Mutating a nanobody against an ASCH/PUA domain protein

The target is an ASCH/PUA domain-containing protein from Hymenobacter: MTTSLTSYSDAIAPQFQITDPTHRQTHDLKTWPECFAAVKAGNKPFDVRRNEENFQVGDLLMLREFDPDTEQYTGRTITRWVSYVLQGGLFGVQPDWCVLGFSELAPIPTGMTDIRLW

The starting binder is a nanobody (VHH), numbered sequentially along its chain: QVQLVESGGGSVQAGGSLRLSCAASGNTYRILTMGWFRQAPGKEREGVAALDKVGGNTYYADSVKGRFTVSLDNAKNTVYLQMNSLKPEDTALYYCAAPPTLDTDTLFEPGEYSYWGQGTQVTVSA

All structures and binding outcomes here are computational estimates, and none has been measured.

The first step combines p.Asp103Val and p.Thr104Ser in the binder's CDR3, and the predicted affinity for the target falls. Valine removes a negative charge, while serine keeps threonine's hydroxyl but lacks its methyl group. Neither design can be placed reliably on the target, so contacts cannot explain the drop. The starting design remains the template, the best design so far, on which the next mutations are made.

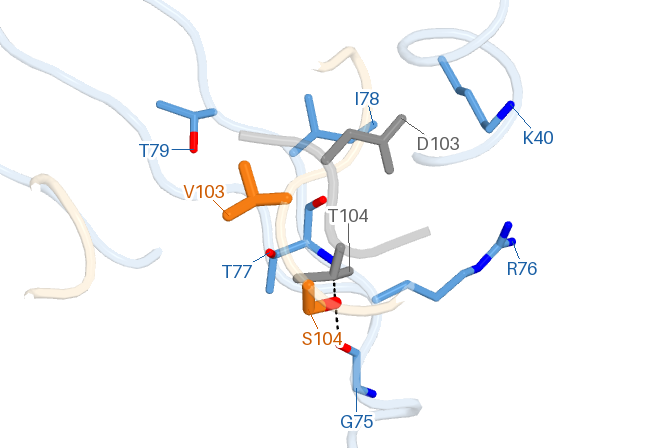
Binder mutations p.Asp103Val and p.Thr104Ser near target Lys40, Thr77 and Ile78, with old side chains gray, new ones orange and target residues blue. Here and below, any dashes link polar atoms that lie close in one sampled model; the discussion ignores those that don't recur across predictions.

Summary for p.Leu102Phe, also in CDR3: a predicted improvement. With leucine the binding mode is uncertain, whereas Phe102 lies against Thr77 and Thr79 on a target strand and forms a main-chain hydrogen bond with Thr79. Leucine could make that bond too, so the benefit probably comes from the broad, flat ring covering the threonines and steadying the loop. This variant becomes the template.

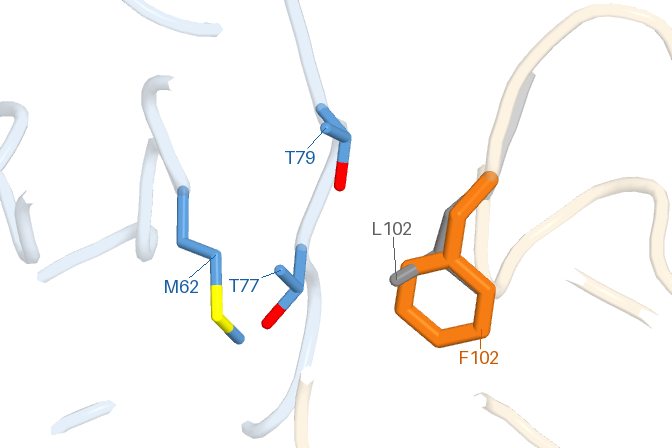
Binder mutation p.Leu102Phe with target Met62, Thr77 and Thr79.

Swapping in p.Leu32Lys in CDR1 is expected to leave the nanobody a weaker binder. Leu32 rests on target Leu60, Thr79 and Trp81, a largely nonpolar patch, and with lysine the model finds no dependable placement. Burying a charge there would cost hydration with no obvious partner to compensate. The template keeps leucine.

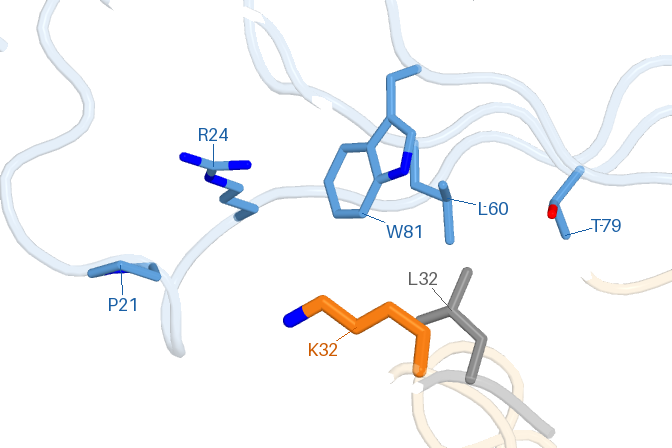
Binder mutation p.Leu32Lys with target Leu60, Thr79 and Trp81.

The next step pairs p.Lys53Arg with p.Val54Gly in CDR2, which, according to the prediction, makes the binder much worse at holding the target. Lys53 has no stable partner, while Val54 touches target Thr26, Leu60 and Met62. Glycine removes that side chain and allows more backbone motion, but the variant's position is too uncertain to show which mutation matters. Both are dropped.

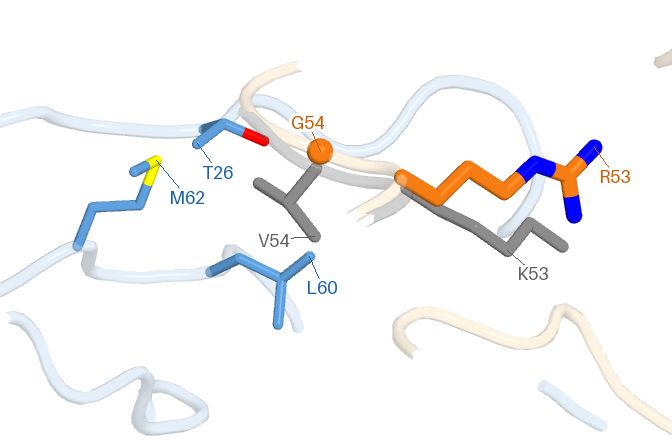
Binder mutations p.Lys53Arg and p.Val54Gly, laid onto the earlier design's pose, with target Thr26, Leu60 and Met62.

Between the template and the p.Phe102Pro variant, the better predicted binder is the template, by a wide margin. Phe102 supplies both a ring against target Thr77 and Thr79 and a backbone bond to Thr79, and with proline no clear binding mode remains. Proline has no amide hydrogen and restricts the backbone, which likely suits strand pairing poorly. Phenylalanine stays.

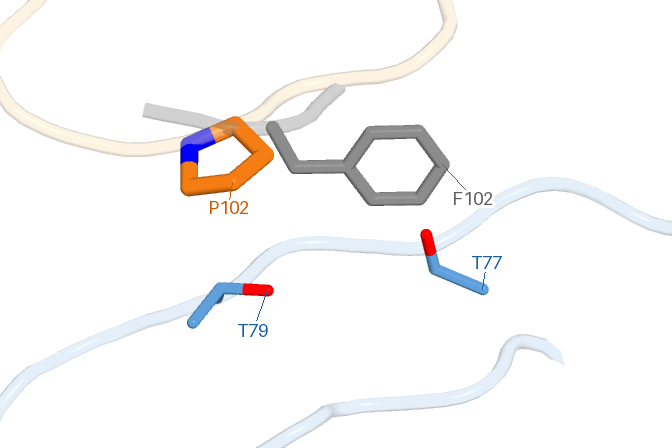
Binder mutation p.Phe102Pro with target Thr77 and Thr79.

For the binder carrying p.Tyr29Trp in CDR1 and p.Pro99Ala in CDR3, the modelled association is strongly favored over the template. Tyr29 hydrogen-bonds to the backbone of target Pro21 and leans on Arg24 and Trp81. Trp29 instead nestles against Pro21, Trp81 and Ala106, nonpolar surfaces that plausibly suit its larger ring. Position 99 makes no lasting contact as either residue, though alanine may relax the loop.

The binder also shifts: its Pro100 reaches target Leu105, and its Phe102 gains contact with Met62 and a further backbone hydrogen bond to Thr79. The credit cannot be divided between the mutations, and both enter the template.

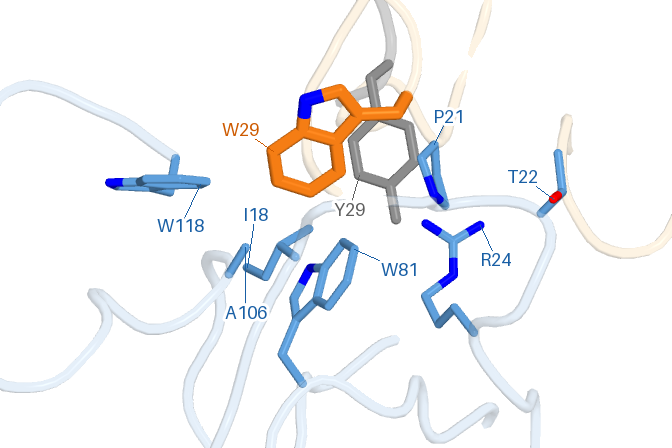
Binder mutation p.Tyr29Trp with target Pro21, Arg24, Trp81 and Ala106.

With p.Lys53Arg alone, the computed affinity stays about where it was. Lysine has no consistent partner, and arginine, which keeps the positive charge, only grazes target Phe16, Gln17 and Ile18. Binder Asn74 picks up Phe16, while Phe102 loses its packing with target Met62 and Thr79 and its extra hydrogen bond. These changes may roughly cancel, and the template retains lysine.

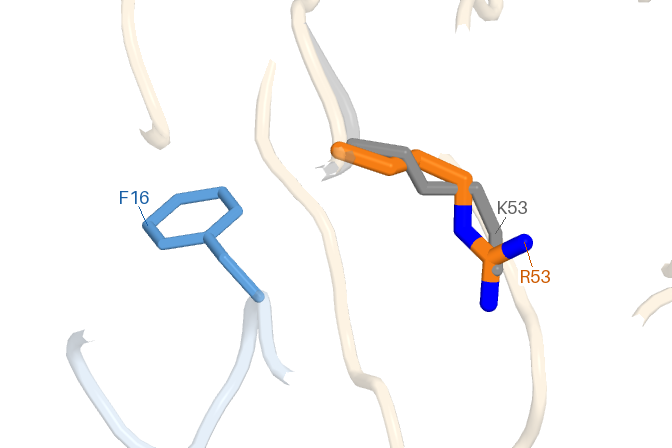
Binder mutation p.Lys53Arg near target Phe16, with the old binder laid onto the new pose.

Summary for p.Trp29Tyr together with p.Asp105Trp in CDR3: a large predicted setback. Tyr29 still meets target Pro21 and Trp81 but misses Ala106. Asp105 forms salt bridges with target Lys40 and Arg76, whereas neutral tryptophan merely rests on Arg76. As the binder moves, its Thr101 leaves target Glu104, and Phe102 loses Met62 and the extra bond to Thr79. Lost charge pairing and a smaller ring at 29 may both contribute, and neither mutation is kept.

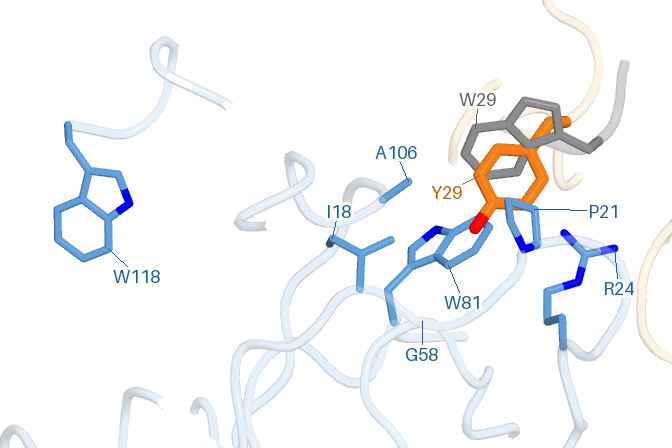
Binder mutation p.Trp29Tyr with target Pro21, Trp81 and Ala106.

Swapping in p.Val54Gly and, in CDR3, p.Pro100Leu is predicted to make the nanobody a stronger binder. Gly54 gives up valine's packing on target Thr26, Leu60 and Met62, but its backbone hydrogen-bonds to Thr26, perhaps because it can approach more closely. Leu100 touches target Leu105 as proline does, and may fit that nonpolar neighbor better.

In the shifted complex, Phe102 loses target Met62 and the extra Thr79 bond, and Asp105 loses its packing on Lys40 while keeping the salt bridge, so the contacts explain the gain only partly. Both mutations join the template. Gly54 fares poorly earlier with another partner and template, a reminder that context matters.

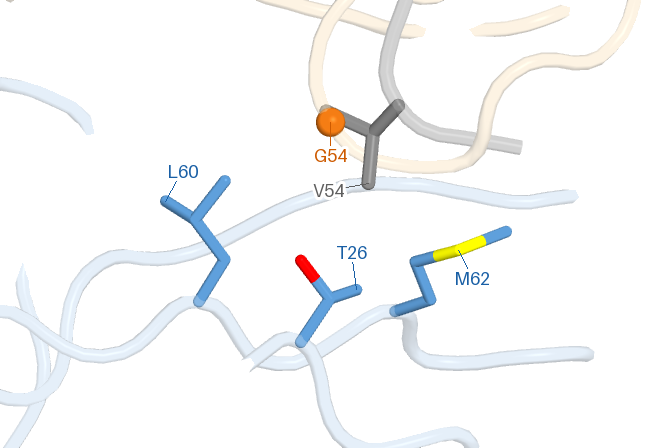
Binder mutation p.Val54Gly with target Thr26, Leu60 and Met62.

Combining p.Thr101Ser and p.Asp103Arg in CDR3 makes the binder, by prediction, far worse at holding the target. Thr101 sits against target Glu104, and Asp103 forms a salt bridge with Lys40 while touching Ile78. The variant cannot be positioned with confidence. Arginine would bring a positive charge toward Lys40, a plausible penalty, though the smaller serine may cost something too. The template is unchanged.

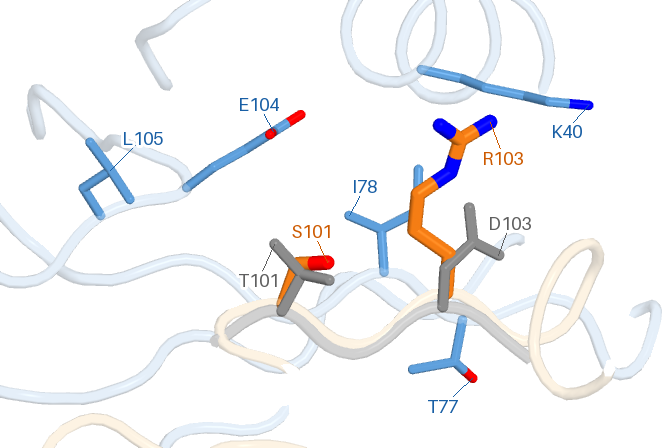
Binder mutations p.Thr101Ser and p.Asp103Arg with target Lys40, Ile78 and Glu104.

Of the template and the p.Glu109Asp variant, neither is clearly the better predicted binder. This CDR3 mutation shortens an acidic side chain, and neither version engages the target consistently, which probably explains the indifference. Glutamate stays.

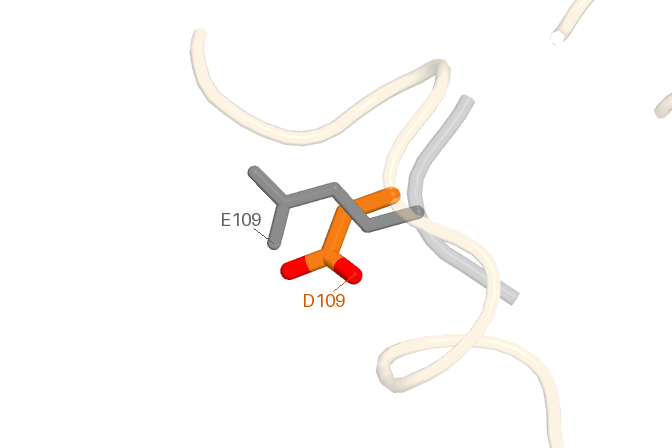
Binder mutation p.Glu109Asp, with no target residue near enough to draw.

For the binder carrying p.Phe102Leu and p.Asp103Phe, the computed association is strongly disfavored relative to the template. Leu102 preserves the contacts with target Thr77 and Thr79, including the main-chain bond. Phe103 lies against target Phe36, Lys40 and Ile78 but cannot form aspartate's salt bridge. The binder shifts, bringing Asp105 against target Arg76 and breaking the bond from Gly54 to Thr26. The new packing apparently fails to repay the lost polar interactions and the lost ring at 102, and the pair is discarded.

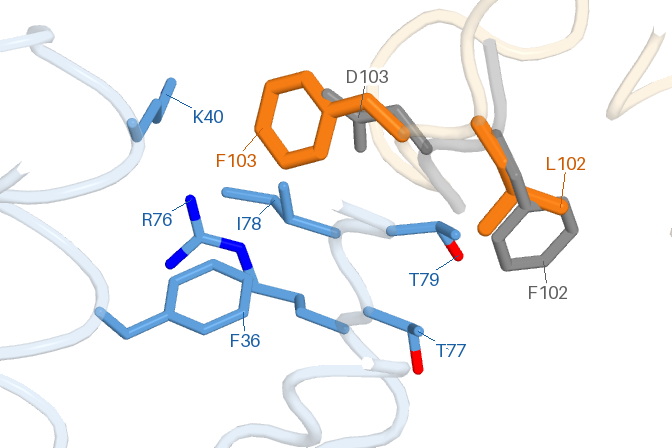
Binder mutations p.Phe102Leu and p.Asp103Phe with target Phe36, Lys40, Thr77, Ile78 and Thr79.

With p.Ser114Asp in CDR3, the predicted affinity is essentially unchanged. Neither residue has a lasting target contact, so the added charge presumably finds nothing to pair with. The template keeps serine.

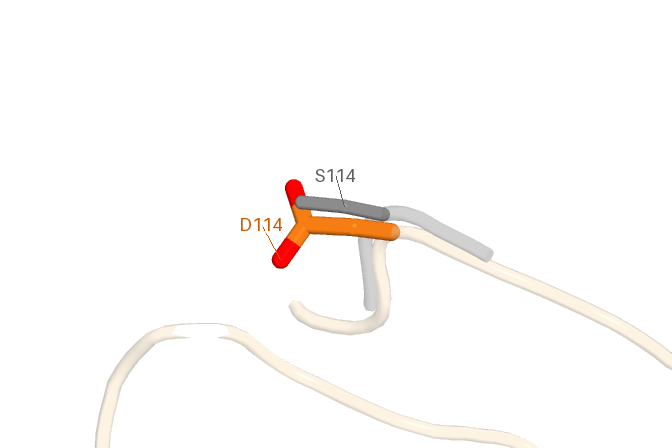
Binder mutation p.Ser114Asp, with no target residue near enough to draw.

Summary for p.Phe102Leu with p.Thr104Gln: a large predicted setback. In the template, Phe102 covers target Thr77 and Thr79, while Thr104 packs against Thr77 and hydrogen-bonds to its backbone through both main chain and hydroxyl. The variant has no well-defined placement. Glutamine may be too long to reproduce that close fit, but its effect cannot be separated from losing the ring. Neither mutation is adopted.

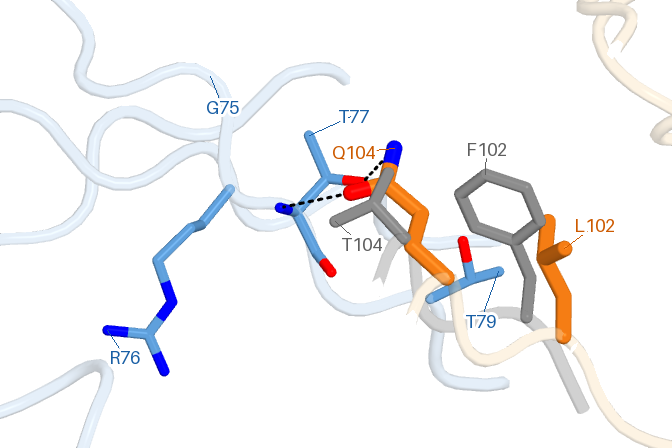
Binder mutations p.Phe102Leu and p.Thr104Gln with target Arg76, Thr77 and Thr79.

Swapping in p.Leu32Val and p.Thr104Met is expected to leave the nanobody a much weaker binder. The shorter valine keeps target Leu60 and Trp81 but no longer reaches Thr79. Methionine retains the main-chain bond to target Thr77 but loses threonine's packing and hydroxyl bond. The binder moves and Phe102 regains its extra bond to Thr79, which seems too little compensation. The template stands.

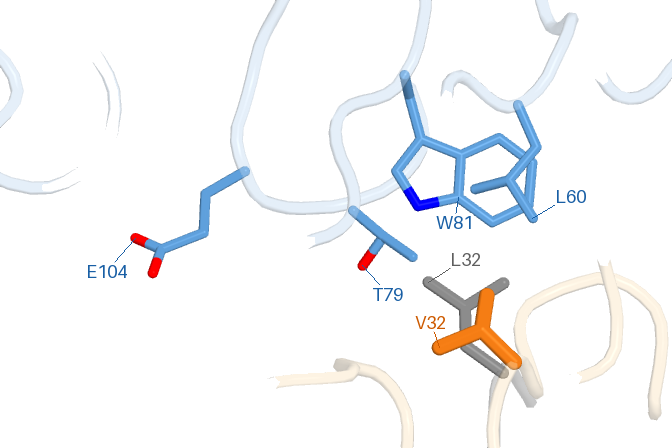
Binder mutation p.Leu32Val with target Leu60, Thr79 and Trp81.

With p.Leu32Tyr and p.Thr101Ser, the prediction is for a binder far worse at holding the target. Leu32 fits against target Leu60, Thr79 and Trp81, and Thr101 against Glu104, whereas the variant's binding mode is unresolved. Tyrosine may crowd the patch and serine may offer too little surface, but neither is tested alone. Both are set aside.

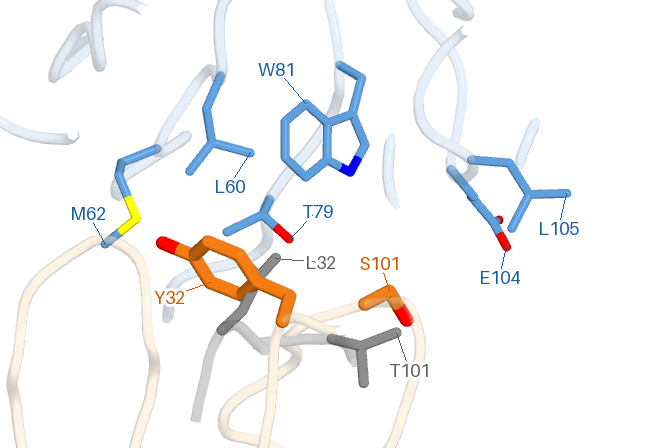
Binder mutations p.Leu32Tyr and p.Thr101Ser with target Leu60, Thr79, Trp81 and Glu104.

The best design overall carries p.Tyr29Trp, p.Val54Gly, p.Pro99Ala, p.Pro100Leu and p.Leu102Phe. It is predicted to bind far better than the start, with a confidently modelled interface.

Its sequence is: QVQLVESGGGSVQAGGSLRLSCAASGNTWRILTMGWFRQAPGKEREGVAALDKGGGNTYYADSVKGRFTVSLDNAKNTVYLQMNSLKPEDTALYYCAAALTFDTDTLFEPGEYSYWGQGTQVTVSA

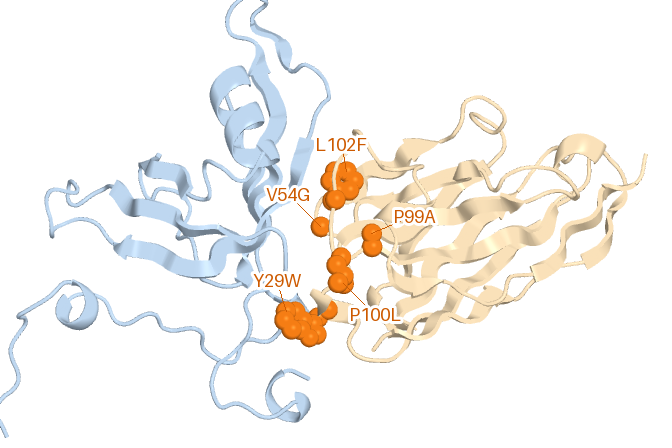
The whole final complex, with the target pale blue, the binder pale orange and side chains that differ from the start as orange spheres.

Against this target, the predictions favor a CDR3 that pairs with the strand from Thr77 to Thr79, using an aromatic ring at binder position 102 and a short, hydroxyl-bearing threonine at 104. They favor aspartates at binder positions 103 and 105, the first facing target Lys40 and the second both Lys40 and Arg76. Alongside, binder Leu100 and Thr101 rest on target Leu105 and Glu104, respectively.

In CDR1, the favored design sets a large aromatic residue at 29 against target Pro21, Trp81 and Ala106, with binder Arg30 also touching Ala106. A medium-sized nonpolar leucine at 32 covers target Leu60, Thr79 and Trp81. In CDR2, glycine at 54 bonds to target Thr26, although it helps only in one of the combinations tried.

The predictions argue most directly against lysine at binder position 32 and proline at 102. Removing the aspartates, resizing Leu32 or replacing Thr101 or Thr104 also looks unfavorable, though that evidence comes from paired mutations. The single mutations at 53, 109 and 114, which have little or no contact with the target, offer no predicted gain.